The target was GreA from Sphingobacteriales, a bacterial transcription elongation factor. The site was a patch of strands and loops beside a short stretch of helix, and the binder was an antibody Fv.

Target sequence: MKIAQLILSKNDFELLQNHLNLSTKLSEFNKKKLSMELKTARVLKSEDMPGDVVSENSYVEIEDTESGQKYNFILVSPNKADYKTNKLSVLAPIGVALLGYRPGIVVDWEMPTGLRTFRIVSVKRTTELESEQ

Starting Fv: VH: QVQLVQSGAEVKKPGSSVKVSCKASGGSFSNYNLHWVRQAPGQGLEWMGIILPMYDYAYYNQRFKGRVTITADESTSTAYMELSSLRSEDTAVYYCARDSGEIKNLYVLLVWGQGTLVTVSS VL: DIVMTQTPLSLSVTPGQPASISCRSSQSLVKNEDTNLLHWYLQKPGQSPQLLIYEASNRFSGVPDRFSGSGSGTDFTLKISRVEAEDVGVYYCMQDLESPDTFGQGTKLEIK

In silico complex, binder last:
């Protein structure tokens, strides 16, 4: 079984690093996981990011592996988050859990409701995120 | 049916903080979004923010300039609103309200708590 | 922020007579070309607000049919065909098209 190396834009890497350093809400499980992931992450310029890697401005579909519940959302910078248009901050718990992963990967993350395991079903990059009305 | 019960009235000094609780009963907490709305004496309603418990993430009215923190505790079905750096103009009744959850992308305020009077005076 | 303007701010009505409250928004409240995200609430004396009408014209469950909502875009109206004593309170329109949600100033309805 291969352990995936995170692929992060410089902006996303800095956001996650700051979140790790400053957040008082991260569980010990999530802190350890995120710390390890950031140490080995491959950091790229935004223009070099693969389209199938979860990043800021990605449309993402996931499935909770235990419940089968499906979710989709558009990840955005915190200042562009808007629940009415399904734009979720990259710093929301699920955003932090998924940044840098590819479809087919199963990700563990400790949520307020307990440990959850999500499978990434699809990822699409969209340049139209900022043009939505 | 879902009921929202809020914590009791509070009297606070300027510069302090207040934390108001809102306990939901009769339904799954994570299937509903909770809003906070305030009403100064003799005034209208002002929306403060929303928490999406499923994502443990809150969105705020920028008018409060980062003075508001909205949180939720799924294990106790309780949401909280904390307002810091209190001023006399923050004297108001603070309401929590649940949206529909039954209608996708509709955030109508269906069920309201009884309100919590917060009085800020020196 | 979307500004919501109600008229009149106060209304005194003889029981059994009709009442009409206007709400005007600073921009169109239409979503997806067909849905107006404009809602009406009533706050009775000493009570929390309660939903009356959602999406401009839909009566919420349990709301008497003497209440009706109409309008589109920026201009909306709440009508009460025959005012009853239990209708006393402050009526608010609200938009939830854009964050932050915003309310009108309120219209106080009293019985003559």
């Amino acid at each position: 079984m291969k352990i995936a190396q995170l692929i992060l834009s410089k902006n996303d890497f800095e956001l996650l690093q700051n979140h790790l350093n400053l957040s008082t809400k991260l569980s010990e499980f999530n802190k350890k996981k995120l710390s390890m992931e950031l140490k080995t992450a491959r950091v790229l310029k935004s223009e070099d990011m693969p389209g199938d890697v979860v990043s800021e401005n990605s449309y993402v579909e996931i499935e909770d592996t235990e419940s089968g519940q499906k979710y989709n959302f558009i990840l955005v910078s915190p200042n562009k988050a808007d629940y009415k248009t399904n734009k979720l901050s990259v710093l929301a718990p699920i955003g932090v859990a998924l940044l840098g992963y590819r479809p087919g990967i199963v990700v563990d993350w400790e949520m307020p409701t307990g440990l959850r395991t999500f499978r990434i079903v699809s990822v699409k990059r969209t340049t139209e995120l900022e043009s939505e009305q | 049916q879902v009921q929202l019960v809020q914590s009791g009235a509070e009297v606070k000094k300027p510069g302090s903080s207040v934390k108001v609780s809102c306990k939901a009963s009769g339904g799954s907490f994570s299937n509903y979004n909770l809003h906070w709305v305030r009403q100064a004496p003799g005034q209208g309603l002002e929306w403060m923010g929303i928490i999406l418990p499923m994502y443990d993430y809150a969105y705020y009215n920028q008018r409060f300039k980062g003075r508001v923190t909205i949180t939720a505790d799924e294990s106790t079905s309780t949401a909280y609103m904390e307002l810091s750096s209190l001023r006399s103009e923050d004297t108001a009744v603070y309401y929590c309200a649940r949206d529909s959850g039954e209608i996708k992308n509709l955030y109508v305020l269906l069920v309201w708590g009884q309100g919590t009077l917060v009085t800020v005076s020196s | 922020d979307i500004v919501m303007t109600q008229t009149p701010l106060s209304l005194s009505v003889t029981p059994g007579q009709p009442a009409s409250i206007s709400c005007r928004s600073s921009q169109s409240l239409v979503k997806n070309e067909d849905t107006n995200l404009l809602h009406w609430y009533l706050q009775k004396p000493g009570q929390s607000p309660q939903l009356l009408i959602y999406e401009a014209s839909n009566r919420f469950s349990g709301v008497p049919d003497r209440f009706s909502g109409s309008g589109s875009g920026t201009d909306f109206t709440l009508k009460i065909s025959r005012v009853e004593a239990e209708d006393v309170g402050v009526y608010y329109c609200m938009q939830d098209l854009e964050s932050p949600d915003t309310f009108g100033q309120g219209t106080k309805l009293e019985i003559k």

Antibody residues are labelled heavy or light and numbered sequentially along each chain; residues with neither label belong to GreA. All structures and binding changes were computed rather than measured, reflecting how a structure prediction model judged each variant's interface.

In the starting model, heavy CDR-H2 lay across GreA's Y71, L88 and P93. Heavy W47, I50, L52, Y59 and Y107 gathered around the target loop residue Y83, while light CDR-L3 held its neighbour K84. Each variant was made from, and compared with, the parent sequence, meaning the best design up to that point.

The first replacement was heavy D56V, at a CDR-H2 aspartate that rested against P93 and P112. The variant was expected to be a much weaker binder. It could not be placed reliably on GreA, so no new contacts could be read. Although prolines offer nonpolar surface, the aspartate's charge or its influence on loop shape may have mattered more.

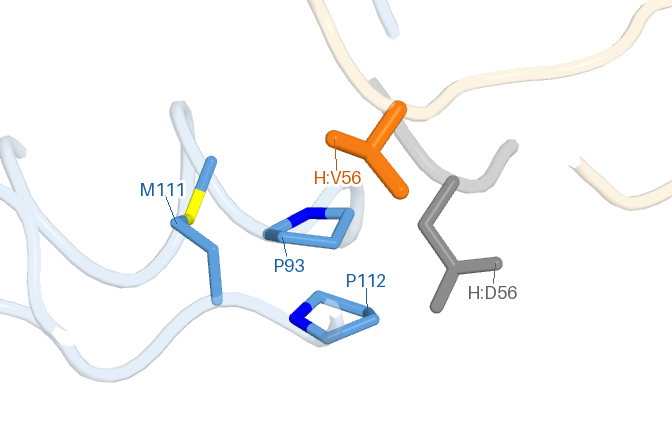
Heavy D56V beside P93, M111 and P112, with the old side chain gray, the new one orange and target residues blue. Here and below, any dashes link polar atoms that lie close in one sampled model; some don't hold up in repeat predictions, and the text doesn't count them.

Light D96T altered a CDR-L3 residue whose backbone hydrogen-bonded to K84. Predicted binding stayed about the same, and the parent sequence was retained. Threonine made the same bond, probably because a main-chain contact depends little on the side chain.

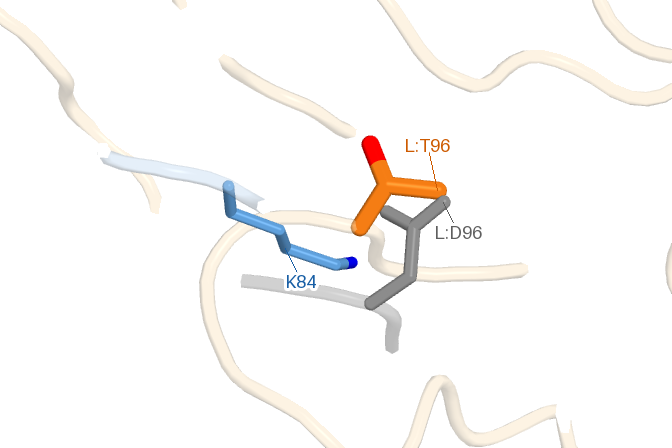
Light D96T with the target's K84.

Heavy D56T put threonine in place of the aspartate lying against P93 and P112. A far weaker binder was expected, and the model gave no dependable arrangement of the complex. Threonine is polar, but like valine it is uncharged and branches at the beta carbon, and either feature could have been responsible.

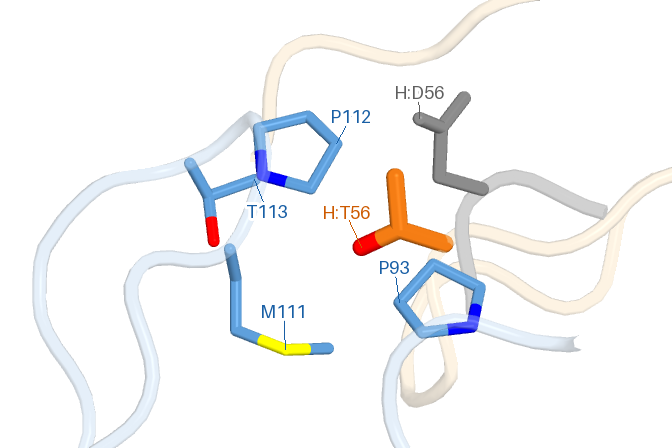
Heavy D56T near GreA's P93, M111, P112 and T113.

In heavy Y59L, leucine replaced a CDR-H2 tyrosine that covered A81, D82 and Y83 and hydrogen-bonded to the backbone of K87. This variant was expected to bind much more weakly. Its docking was uncertain, but leucine has neither the broad ring nor the hydroxyl, so it plausibly gave up both packing and a polar anchor.

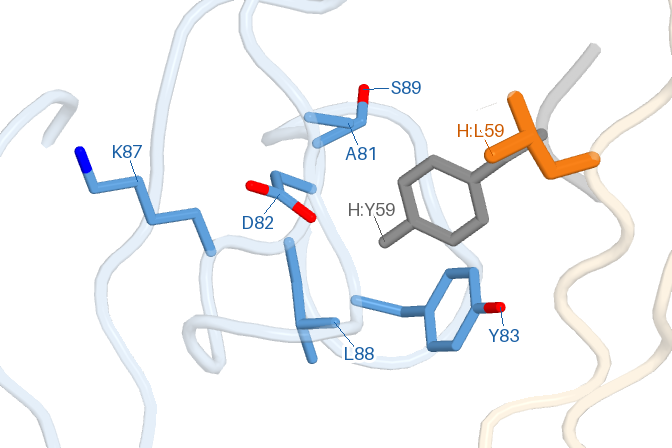
Heavy Y59L with target residues A81 to Y83 and K87 to S89.

Heavy Y55L changed the CDR-H2 tyrosine that sat against Y71, L88 and I94. The prediction was for a weaker binder, with no trustworthy picture of its contacts. Hydrophobic character alone seemed insufficient for this patch, which may have needed the reach and flat face of a ring.

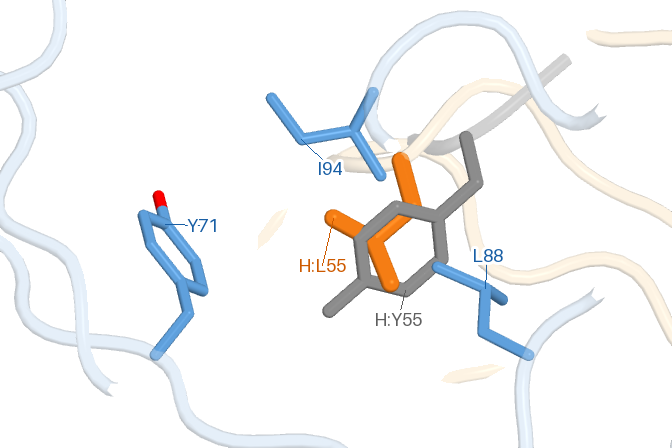
Heavy Y55L among GreA's Y71, L88 and I94.

The next variant paired heavy Y55I with heavy D56I, altering the contacts with Y71, L88 and I94 and with P93 and P112, respectively. It was expected to be a far weaker binder, and its position on the target was unresolved. Adjacent beta-branched residues might have distorted CDR-H2, though this variant could not apportion the loss.

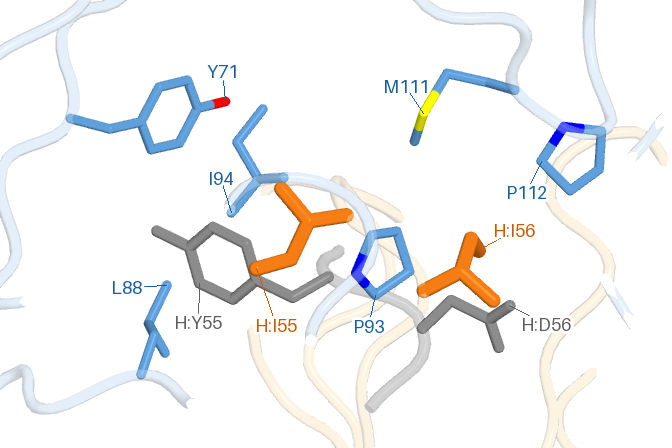
Heavy Y55I and D56I with the target's Y71, L88, P93, I94, M111 and P112.

Heavy S30R and heavy Y107F were also made together. The CDR-H1 serine had no lasting target contact, whereas the CDR-H3 tyrosine lay against Y83 and K84 and hydrogen-bonded to the Y83 backbone. Expected to be a stronger binder, this variant became the parent sequence. Heavy R30 formed a hydrogen bond to Y71, although it also approached the like-charged R116, and heavy F107 preserved the ring packing without the hydroxyl. Arginine's longer reach may have helped, but neither replacement was tested alone.

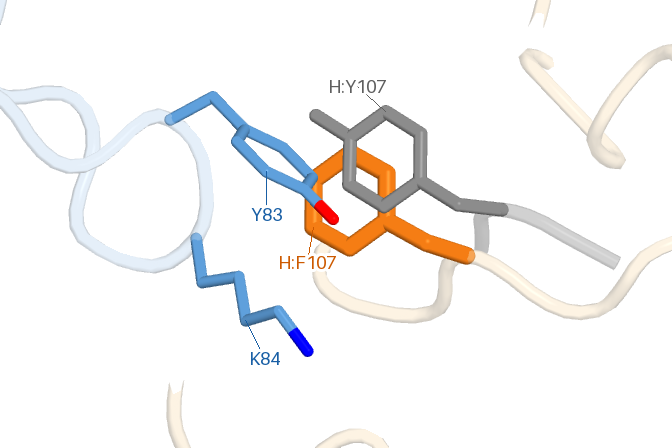
Heavy Y107F beside GreA's Y83 and K84.

Heavy L52F with heavy F107L changed a CDR-H2 leucine touching Y83 and the CDR-H3 ring touching Y83 and K84. A much weaker binder was predicted, and no reliable complex emerged. Added bulk on one side of Y83, loss of a ring on the other, or both could have spoiled the fit.

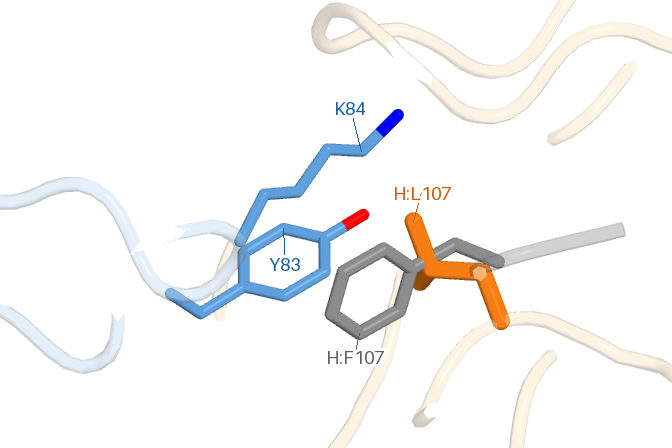
Heavy F107L with the target's Y83 and K84.

Heavy I50M, at a CDR-H2 contact with Y83, was combined with heavy Y59L, at the tyrosine spanning A81 to Y83 and the K87 backbone. The pair was expected to give a far weaker binder, whose contacts could not be assigned. Since heavy Y59L had already been costly alone, little could be inferred about methionine.

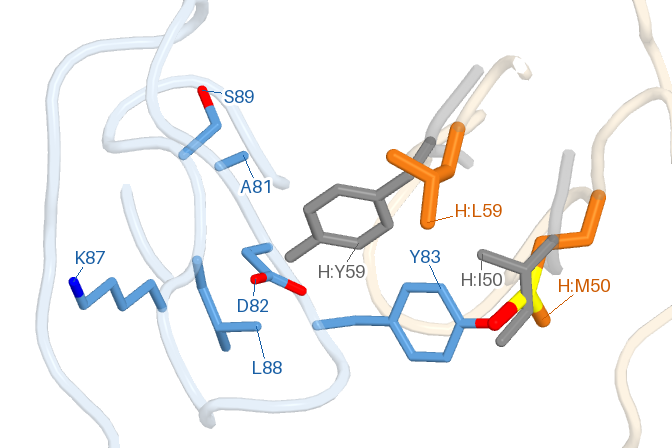
Heavy I50M and Y59L near target residues A81 to Y83 and K87 to S89.

Heavy Y55I was then made by itself; in the current parent sequence, that tyrosine touched F73 as well as Y71, L88 and I94. Expected binding was much weaker, with no settled placement on GreA. Together with the leucine result, this suggested a preference for an aromatic side chain over an aliphatic one.

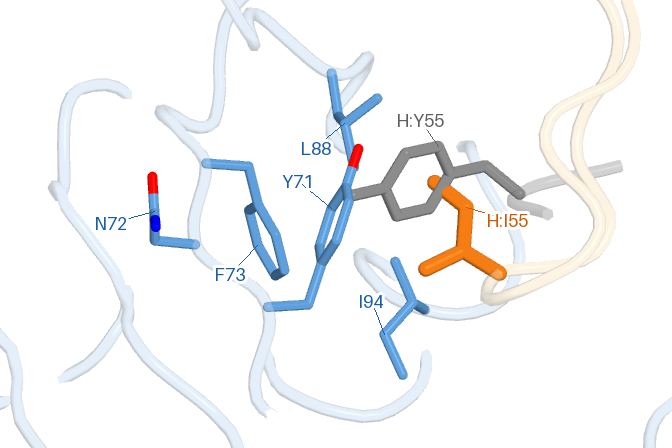
Heavy Y55I with GreA's Y71, N72, F73, L88 and I94.

Heavy H35K and light L97Y replaced a CDR-H1 histidine that leaned on Y83 and a CDR-L3 leucine that only grazed K84. This variant was expected to be a much weaker binder, and its bound geometry remained uncertain. Burying a lysine charge near Y83 or crowding K84 with a tyrosine were both possible causes.

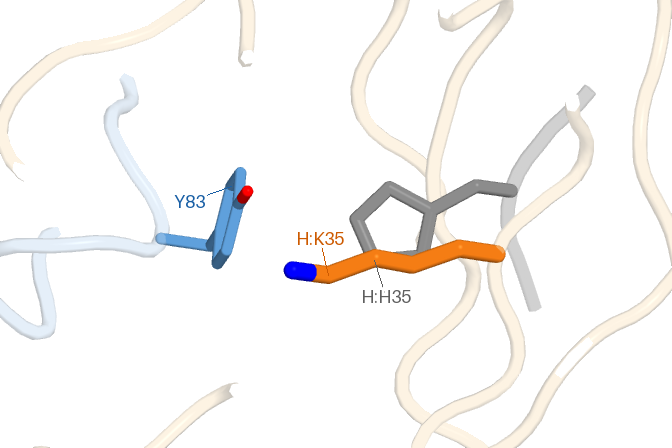
Heavy H35K next to the target's Y83.

Heavy L109F enlarged a CDR-H3 residue that had no consistent contact with GreA. The result was expected to be a stronger binder and was carried forward as the parent sequence. Phenylalanine made no regular contact either, so the contacts did not explain the gain; indirect support of the loop was one possibility.

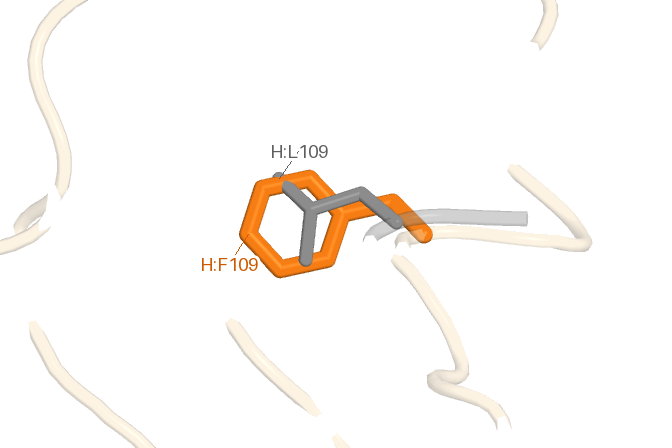
Heavy L109F, with no target residue close enough to be drawn.

Heavy R30M was tried with heavy H35W. By then the arginine lay near R116 without its bond to Y71, and the histidine still touched Y83. The expectation was a far weaker binder. Methionine found no stable partner, while tryptophan remained against Y83. Removing a possible charge repulsion was thus not enough, perhaps because the larger ring fitted poorly, though the two effects were not separated.

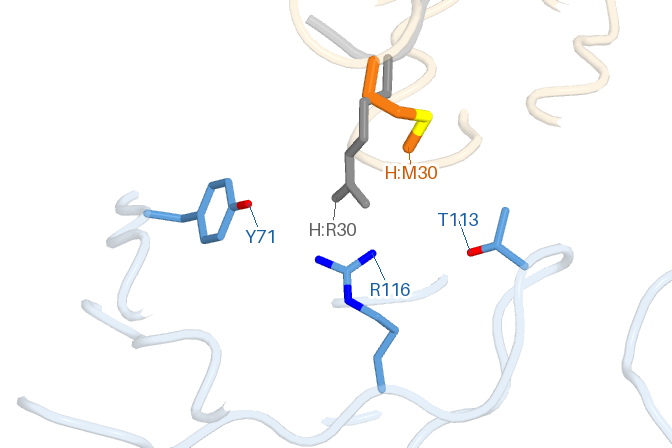
Heavy R30M with GreA's Y71, T113 and R116.

Heavy M54R replaced a CDR-H2 methionine that rested on Y71. This variant was expected to be a stronger binder and became the parent sequence. Arginine still lay against Y71, as its long, flat-ended side chain allows. Elsewhere, heavy R30 gained a salt bridge with D64 and heavy Y55 lost contact with I94, so the benefit may have come from a small shift of the interface.

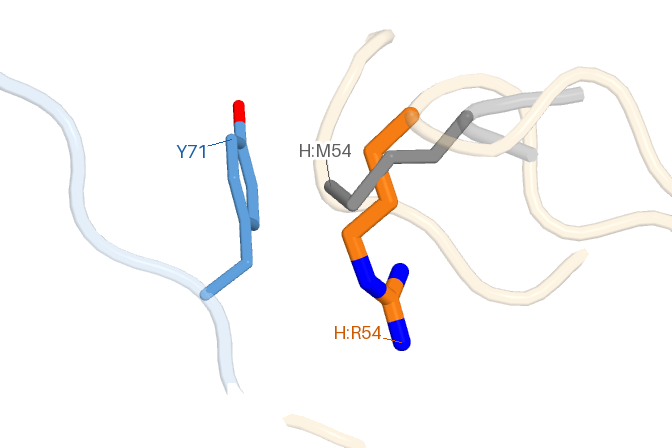
Heavy M54R beside the target's Y71.

The best design overall carried heavy S30R, M54R, Y107F and L109F, and was expected to be a much stronger binder than the starting Fv.

Final Fv: VH: QVQLVQSGAEVKKPGSSVKVSCKASGGSFRNYNLHWVRQAPGQGLEWMGIILPRYDYAYYNQRFKGRVTITADESTSTAYMELSSLRSEDTAVYYCARDSGEIKNLFVFLVWGQGTLVTVSS VL: DIVMTQTPLSLSVTPGQPASISCRSSQSLVKNEDTNLLHWYLQKPGQSPQLLIYEASNRFSGVPDRFSGSGSGTDFTLKISRVEAEDVGVYYCMQDLESPDTFGQGTKLEIK

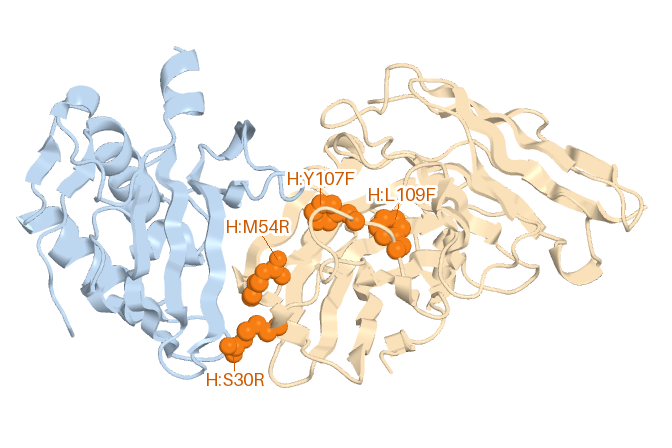
The whole final complex, with GreA pale blue, the Fv pale orange and side chains that differ from the start as orange spheres.

Taken together, the predictions favored a close-fitting, largely nonpolar enclosure for GreA's Y83, built from heavy H35, W47, I50, Y59 and F107. They favored tyrosine at heavy 59, which also reached the K87 backbone, and at heavy 55, against Y71, F73 and L88. Aspartate suited heavy 56 beside P112, while a ring without a hydroxyl sufficed at heavy 107. The target's K84 was held by the charge of light D101 and the backbone of light 96, where aspartate and threonine served about equally.

Around that core, the preferred design had arginines at heavy 30 and 54, near D64 and Y71, and phenylalanine at heavy 109, away from direct contact. The predictions argued against aliphatic replacements for the interface rings, uncharged beta-branched residues at heavy 56 and, on the less certain evidence of paired replacements, extra bulk or charge around Y83.